# Antibody variants against a DUF1840 protein

The target is a DUF1840 domain-containing protein from Rhodocyclaceae: MIVKFQSVATADIITFADVARVLLKILGKEPTARGVIVPEDMTEALARLAALCHKEGESAEAAPDSGVGVEAHELVALSQRVQPFIRMFDRAHLAGKPVTWTAAKDFYED

The starting antibody Fv, numbered sequentially along each chain: VH: QVQLVQSGAEVKKPGASVKVSCKAFGYTFTKHSIHWVRQAPGQGLEWVGWIDPDDGITNYAQKFQGRVTMTRDTSISTAYMELSRLRSDDTAVYYCARMEDLTFNLPIWGQGTMVTVSS VL: DIQMTQSPSSVSASVGDRVTIACRASESILMNLNWYQQRPGKAPQLLIYAASTLHSGVPSRFSGSGSGTDFTLTINSLQPEDFATYYCQQSFSFSSTFGGGTKLEIK

Here is the predicted structure of the unmutated complex.
């Protein structure tokens, strides 16, 4: 299943539900079919994602507390793909615009 | 036990279309994207595109945009690739492969389908 | 599109040799690089993903390294079954691309 992230400030990002689920867990969001990350939350979102990138190439077993319910191999996988999202959130934050996501249905882990 | 089984070899004339099938076994078909990769005789691997079987969304290599259509039938766990307006340089083995959507690699491949385009 | 350049295009080596194959991306792909082995007449088989992680069942004589734009596959103590063609693949973009391949032949 594809999940699309959109902001008026940037180009769209599409990803697979498995990647989006890990990303949203780290951001403290539920993997619902639709949702929003408001500009007021983007400072914390960027800090959580930057911490993940800073550990790139390190053992994911030292995962940060922001990853409650996220397995080490999931953090490693996300760290390889997070840069476009960091750019999107940074630009949306500077423009004072939200980031939204849409999918065909909710994508909770079974 | 995870397996992808493809349809048999095809011989086509220039200008025709071909539709290759890829049946999935041993896993939940809708949980993994299916990629199509081709290989002309004596040549390297060329990515054609992917389909997400859950929602039917596709992504095609630019070279094939407008000539390739990827579909699926979830009731029989089968993906399809159709290539139209065939020409001789479309002669290749066409593989389907299952991606690990979290790690973006292709651990499971079909056996390949030879498509020969000759006048 | 992200272009993947493999070198050399072919290499001759003997059983027991160490062989190194290079792959370069036209822009940074971080560690989103996979390696595949293809024996004649067979489908490709995944060897390595995420630049350096061995796929299940792959012998430890295979190793991958690199990040950003420059990557290597190393085969230590070459075995008779290792004579095949090797492909790198970037999985950073949704529009994936393969390298041109490196044919490893017996000397």
């Amino acid at each position: 299943m594809i999940v699309k992230f959109q902001s008026v400030a940037t180009a769209d990002i599409i990803t697979f539900a498995d990647v989006a689920r890990v990303l949203l867990k780290i951001l403290g969001k539920e993997p619902t079919a639709r949702g929003v990350i408001v500009p007021e939350d983007m400072t914390e979102a960027l800090a959580r994602l930057a911490a993940l990138c800073h550990k790139e190439g390190e053992s994911a077993e030292a995962a940060p507390d922001s990853g409650v319910g996220v397995e080490a191999h999931e953090l490693v996988a996300l760290s390889q793909r997070v840069q476009p999202f960091i750019r999107m959130f940074d630009r949306a934050h500077l423009a004072g615009k939200p980031v939204t996501w849409t999918a065909a249905k909710d994508f909770y882990e079974d | 036990q995870v397996q992808l089984v493809q349809s048999g070899a095809e011989v086509k004339k220039p200008g025709a279309s071909v539709k290759v099938s890829c049946k999935a076994f041993g896993y939940t078909f809708t949980k993994h994207s299916i990629h199509w990769v081709r290989q002309a005789p004596g040549q390297g691997l060329e990515w054609v595109g992917w389909i997400d079987p859950d929602d039917g969304i596709t992504n095609y290599a630019q070279k094939f945009q407008g000539r390739v259509t990827m579909t699926r039938d979830t009731s029989i766990s089968t993906a399809y690739m159709e290539l139209s307006r065939l020409r001789s340089d479309d002669t290749a083995v066409y593989y389907c492969a299952r991606m690990e959507d979290l790690t973006f690699n292709l651990p499971i491949w079909g056996q390949g389908t030879m498509v020969t385009v000759s006048s | 599109d992200i272009q993947m350049t493999q070198s050399p295009s072919s290499v001759s080596a003997s059983v027991g040799d160490r062989v190194t194959i290079a792959c370069r991306a036209s822009e940074s792909i971080l560690m989103n690089l996979n390696w595949y082995q293809q024996r004649p007449g067979k489908a490709p088989q995944l060897l390595i993903y995420a630049a350096s992680t061995l796929h299940s069942g792959v012998p430890s004589r295979f190793s991958g390294s690199g990040s950003g734009t420059d990557f290597t596959l190393t085969i230590n103590s070459l075995q008779p079954e290792d004579f095949a063609t090797y492909y790198c693949q970037q999985s950073f973009s949704f529009s994936s691309t393969f390298g041109g391949g490196t044919k490893l032949e017996i000397k």

All structures and binding effects here are computed predictions, not measurements.

## The heavy-chain loops and light-chain position 30

Round 1 makes heavy-chain D55V/E100N. Asp55 hydrogen-bonds to the backbone of target Ile2, while Glu100 has no steady partner. As far as predicted binding goes, the pair is beneficial, and it becomes the baseline. Val55 only grazes target Ala104, and Asn100 target Glu74. The gain may be indirect: heavy-chain Thr103 trades its bond to target Arg81 for packing against Glu74 and Ala77, and light-chain Tyr49 bonds to the backbone of target His73.

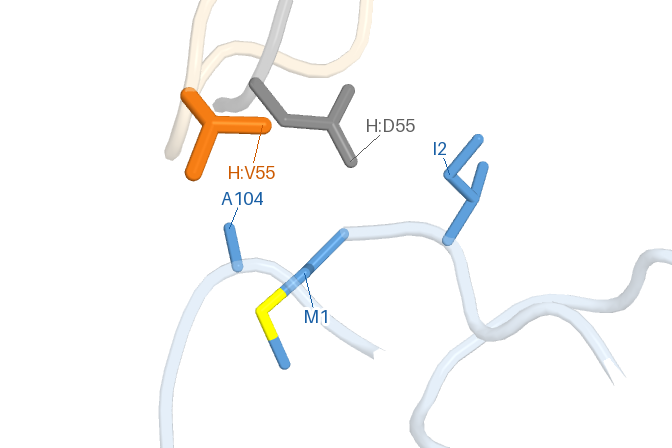
Heavy-chain D55V near target Met1, Ile2 and Ala104, with the old side chain gray, the new orange and the target blue. Here and below, any dashes link polar atoms that lie close in one sampled model; the discussion ignores those that don't recur across predictions.

Round 2 tries heavy-chain S33L/D54Y. Ser33 touches target Phe16, and Asp54 forms a salt bridge with target Lys105. The pair is predicted to leave the antibody binding less tightly and is dropped. Leu33 still meets Phe16, and Tyr54 lies against target Met1, Ala104 and Lys105, but packing may not repay the lost charge pairing.

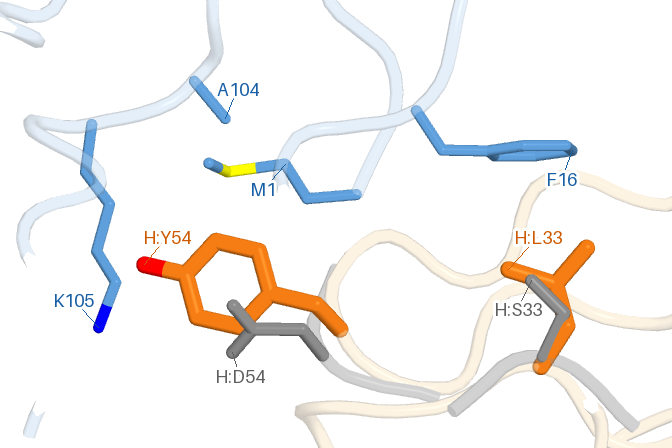
Heavy-chain S33L/D54Y with target Met1, Phe16, Ala104 and Lys105.

Round 3 combines heavy-chain F104Y with light-chain L30N. Phe104 rests against target Phe16, Val19 and Arg81, and Leu30 against target Gln83. Computed binding is about steady, so the baseline stands. Tyr104 adds hydrogen bonds to target Thr15 and the Phe16 backbone, while Asn30 merely brushes target Gln80. A gain and a loss may cancel.

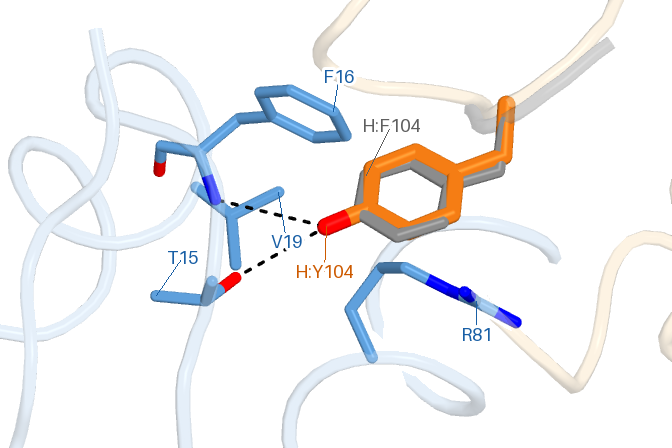
Heavy-chain F104Y with target Thr15, Phe16, Val19 and Arg81.

Round 4 makes heavy-chain K31R/V55D. Lys31 pairs with target Asp110, and Val55 hardly reaches target Ala104. For modelled binding, the change is beneficial, and both mutations carry forward. Arg31 bridges to target Asp18 as well as Asp110, despite the like charge of target Arg21 nearby. The restored Asp55 regains the target Ile2 backbone and touches Met1. Either mutation could explain the gain.

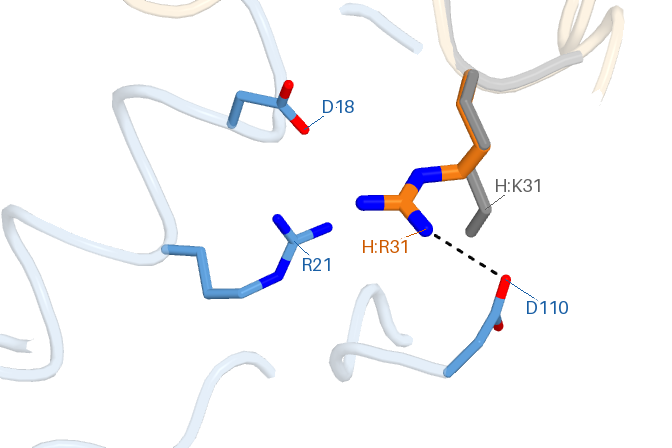
Heavy-chain K31R with target Asp18, Arg21 and Asp110.

Round 5 tries heavy-chain R31G/D55G/M99V, replacing those same residues along with Met99, which touches target Phe16. The antibody is expected to bind far less tightly, and the set is discarded. No reliable complex emerges, plausibly because shorter side chains give up salt bridges, hydrogen bonding and packing together.

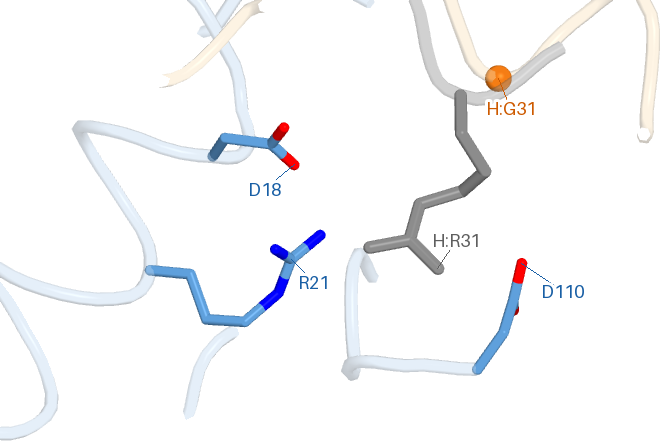
Heavy-chain R31G with target Asp18, Arg21 and Asp110.

Round 6 tests light-chain L30F, where leucine contacts target Gln83. Predicted binding is lower, so leucine stays. Phe30 keeps that contact, but light-chain Tyr49 loses its bond to target His73. Perhaps the bulkier ring shifts how the light chain sits.

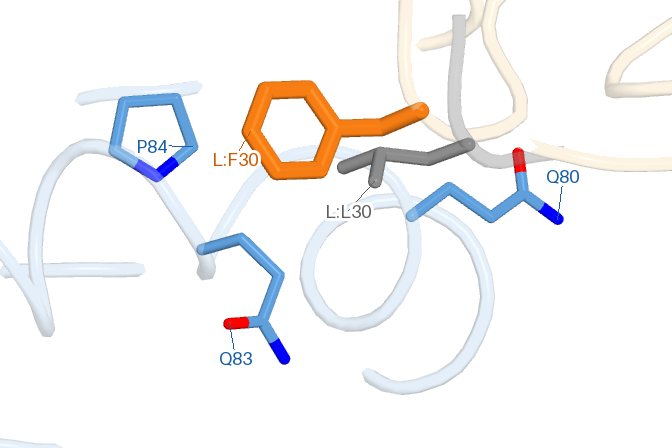
Light-chain L30F with target Gln80, Gln83 and Pro84.

## The target's N-terminus, Val19 and Arg81

Round 7 makes heavy-chain D52I/F104D. Asp52 bonds to the backbone of target Met1, and Phe104 covers target Phe16, Val19 and Arg81. In terms of predicted binding, the pair is severely detrimental and is dropped. The antibody cannot be placed with confidence. Isoleucine's side chain cannot hydrogen-bond, and a carboxylate probably suits the greasy Phe16 and Val19 surface poorly.

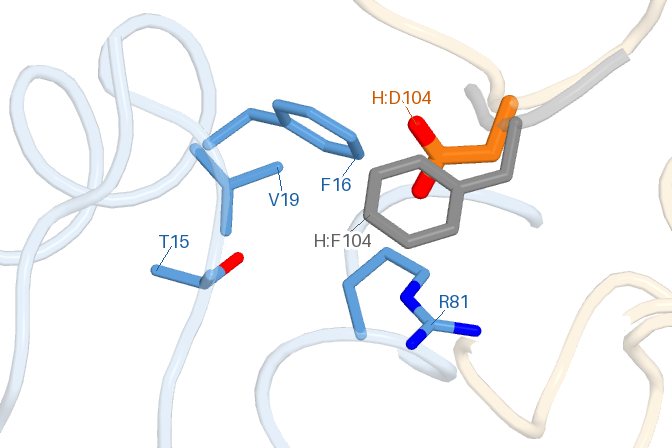
Heavy-chain F104D, overlaid on the earlier complex, with target Thr15, Phe16, Val19 and Arg81.

Round 8 tries heavy-chain D54Q/L102V. Asp54 touches target Met1 and pairs with Lys105; Leu102 lies against target Asp18 and Val19. The modelled antibody binds far less tightly, so the baseline holds. With no dependable structure, the lost charge and shorter hydrophobic reach are only possible causes.

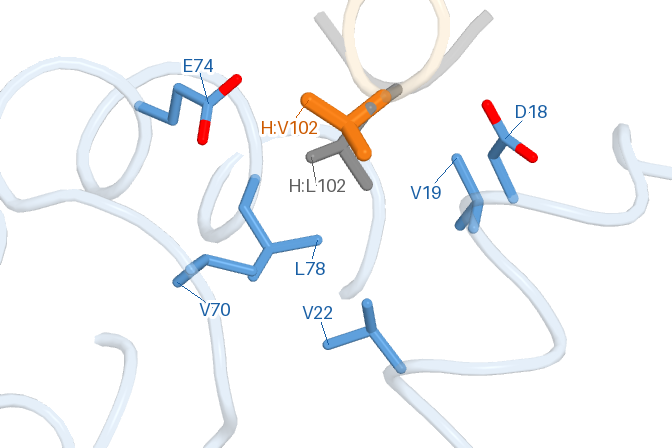
Heavy-chain L102V, overlaid on the earlier complex, near target Asp18, Val19 and Glu74.

Round 9 tests light-chain F92H. Phe92 bonds to target Arg81 through its own backbone. Computed binding is higher, and His92 joins the baseline. It makes the same backbone bond, so the contacts do not explain the improvement.

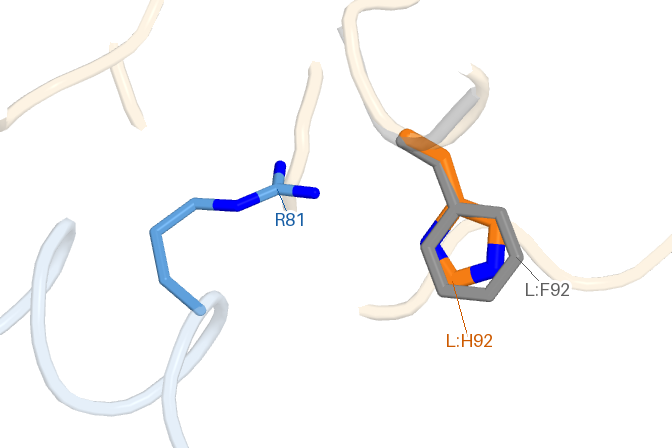
Light-chain F92H with target Arg81.

Round 10 combines heavy-chain R31L/L102I with light-chain N32E. Arg31 pairs with target Asp18 and Asp110, Leu102 touches target Asp18 and Val19, and Asn32 bonds to target Arg81. As far as predicted binding goes, the set is highly detrimental and is discarded. The bound arrangement is uncertain; lost salt bridges may contribute, but no mutation can be singled out.

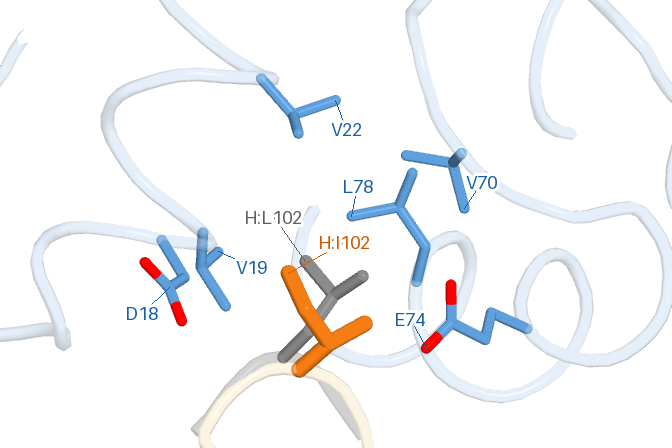
Heavy-chain L102I near target Asp18, Val19 and Glu74.

## Around target Phe16 and the adjoining helices

Round 11 tests heavy-chain D52Q, where aspartate touches target Met1 and bonds to its backbone. The antibody is expected to bind about as tightly, and Asp52 stays. Glutamine keeps the bond and reaches target Ile2 and Phe16, while heavy-chain Ser33 loses Phe16. Hydrogen bonding seems to matter more here than charge.

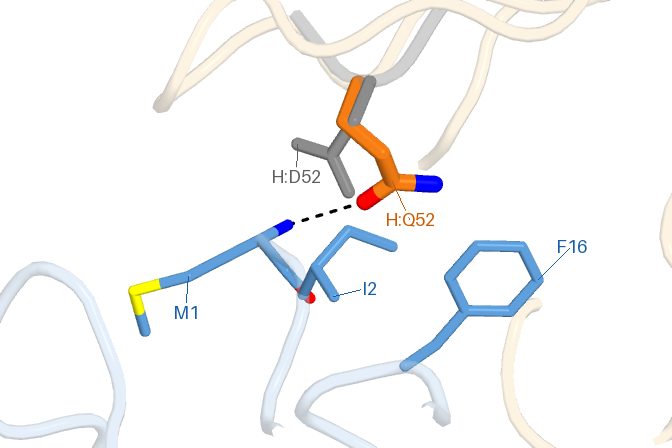
Heavy-chain D52Q with target Met1, Ile2 and Phe16.

Round 12 tests heavy-chain D101R. Asp101 sits against target Phe16 and Asp18. Predicted binding is lower, and the mutation is dropped. Arginine gains a salt bridge to Asp18, but heavy-chain Ser33 loses its packing with target Phe16, as do heavy-chain Asp52 and Asp54 with target Met1. Accommodating the long side chain may cost more than the bridge returns.

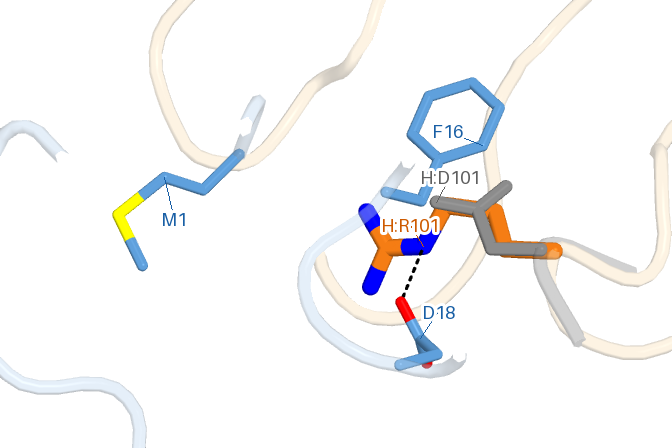
Heavy-chain D101R with target Met1, Phe16 and Asp18.

Round 13 makes heavy-chain D54E/L102Y. Asp54 meets target Met1 and Lys105, and Leu102 target Asp18 and Val19. For computed binding, the pair is strongly detrimental and is not kept. Glu54 preserves the salt bridge, while Tyr102 extends to target Val22, Glu74 and Ala77. Heavy-chain Thr103 and light-chain Leu30 lose their packing, suggesting that the large ring unsettles the fit.

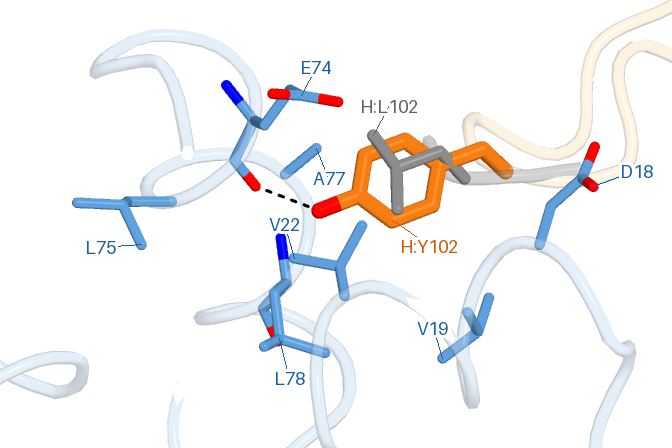
Heavy-chain L102Y near target Asp18, Val19, Val22, Glu74 and Ala77.

Round 14 tries light-chain A50Y/S91D. Ala50 nestles against target Val76 and Ala77, and the Ser91 backbone bonds to target Arg81. The pair is predicted to leave the antibody binding far less tightly and is rejected. Asp91 forms a salt bridge with Arg81, but Tyr50 lies on target Gln80 instead, and heavy-chain Ser33 and Asp55 lose contacts. Tyrosine may be too large for alanine's niche.

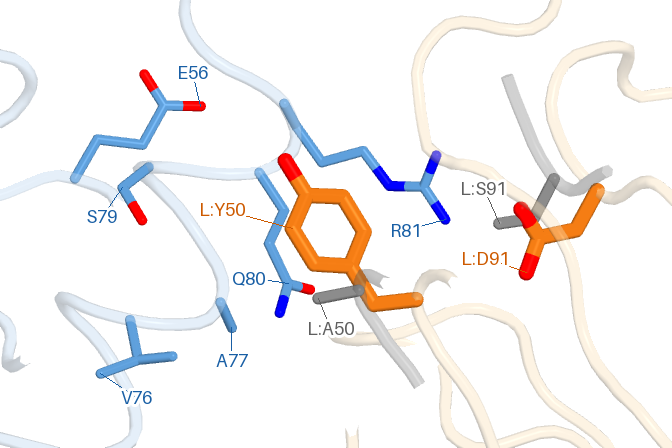
Light-chain A50Y/S91D near target Val76, Ala77, Gln80 and Arg81.

Round 15 makes heavy-chain S33F/D52V. Ser33 touches target Phe16, and Asp52 bonds to target Met1. Modelled binding is much lower, so the baseline stands. The antibody docks differently, with Phe33 on target Ile2 and Val52 on target Phe16. Added bulk, the missing hydrogen bond or both could be responsible.

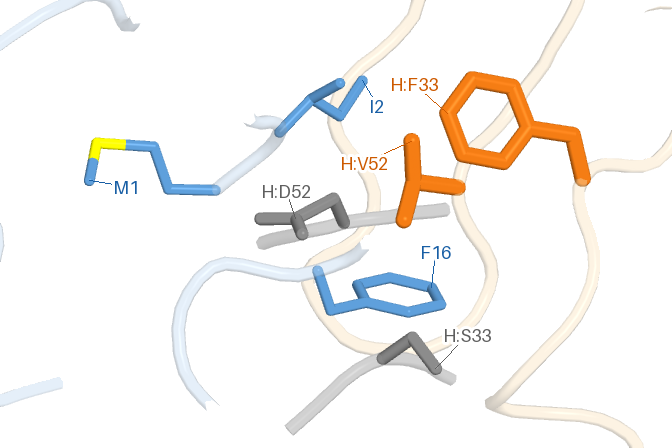
Heavy-chain S33F/D52V with target Met1, Ile2 and Phe16.

Round 16 combines heavy-chain D101N/F104Y with light-chain F94L. All three original residues touch target Phe16; Asp101 also meets target Asp18, Phe104 target Val19 and Arg81, and Phe94 target Ile14 and Thr15. In terms of predicted binding, the set is beneficial and becomes the baseline. Asn101 hydrogen-bonds to Asp18, plausibly relieving repulsion between acids. Tyr104 again bonds to Thr15 and the Phe16 backbone, and Leu94 retains Ile14 and Phe16. Their contributions cannot be separated.

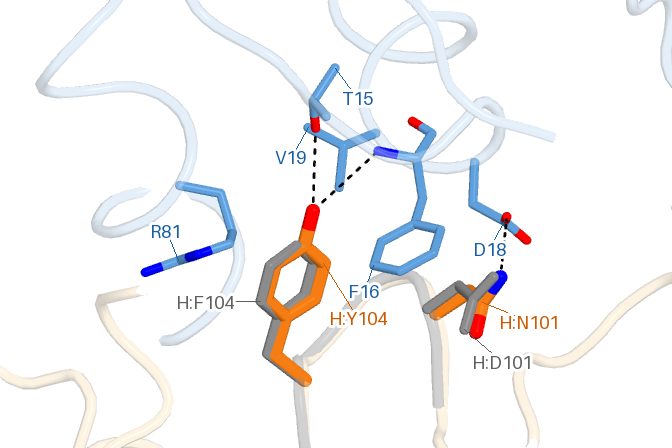
Heavy-chain D101N/F104Y with target Thr15, Phe16, Asp18, Val19 and Arg81.

Round 17 tests heavy-chain L102Q. Leu102 now contacts target Asp18, Val19, Val70 and Glu74. The antibody is expected to bind far less tightly, so leucine stays. Glutamine only skims these residues, probably because a polar amide is a poor match for a valine-lined site.

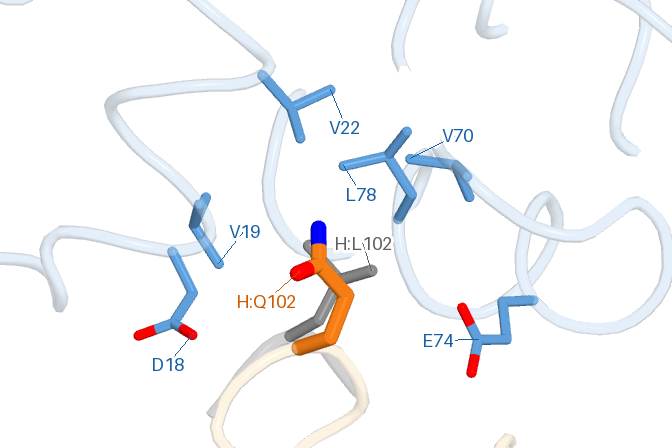
Heavy-chain L102Q near target Asp18, Val19, Val22, Val70 and Glu74.

Round 18 combines heavy-chain R31K with light-chain N32V. Arg31 pairs with target Asp110, and Asn32 bonds to target Arg81. Computed binding is lower, and neither is kept. Lys31 preserves the salt bridge, whereas Val32 simply rests on target Gln80. Light-chain Ser91 also loses its bond to Arg81, and heavy-chain Tyr104 its bond to target Phe16, so a weakened polar network is a likely cause.

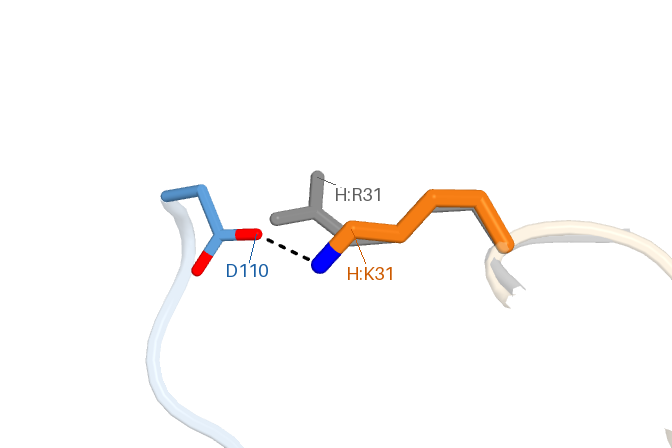
Heavy-chain R31K with target Asp110.

## The whole interface

The best design carries heavy-chain K31R/E100N/D101N/F104Y and light-chain F92H/F94L. It is predicted to bind far better than the start, with a confidently modelled interface.

Its sequence: VH: QVQLVQSGAEVKKPGASVKVSCKAFGYTFTRHSIHWVRQAPGQGLEWVGWIDPDDGITNYAQKFQGRVTMTRDTSISTAYMELSRLRSDDTAVYYCARMNNLTYNLPIWGQGTMVTVSS VL: DIQMTQSPSSVSASVGDRVTIACRASESILMNLNWYQQRPGKAPQLLIYAASTLHSGVPSRFSGSGSGTDFTLTINSLQPEDFATYYCQQSHSLSSTFGGGTKLEIK

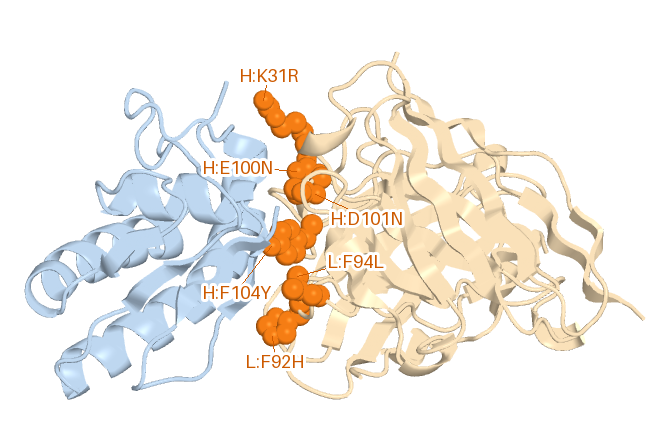
The final complex, with the target pale blue, the antibody pale orange and side chains that differ from the start as orange spheres.

The predictions favor a hydrophobic center over target Phe16 and Val19, supplied by heavy-chain Trp50, Met99, Leu102 and an aromatic at 104, with light-chain Leu94 alongside. Leu102 has the clearest support, since every variant replacing it fares far worse, including a single mutation.

Around this center they favor polar partners. On the heavy chain, these are a positive residue at 31 for target Asp110, hydrogen-bonding side chains at 52 and 55 for the target's N-terminal backbone, an acid at 54 for target Lys105, and a neutral amide at 101 for target Asp18. On the light chain, Asn32 and the Ser91 backbone hold target Arg81, and histidine is preferred to phenylalanine at 92. Many of these preferences rest on combined mutations and remain tentative.

The predictions disfavor polar or acidic replacements for the central hydrophobic side chains, and variants with extra bulk at heavy-chain 33, 101 and 102 or light-chain 30 and 50. Even a new salt bridge brings no predicted benefit in the variants where it comes with lost packing across the interface.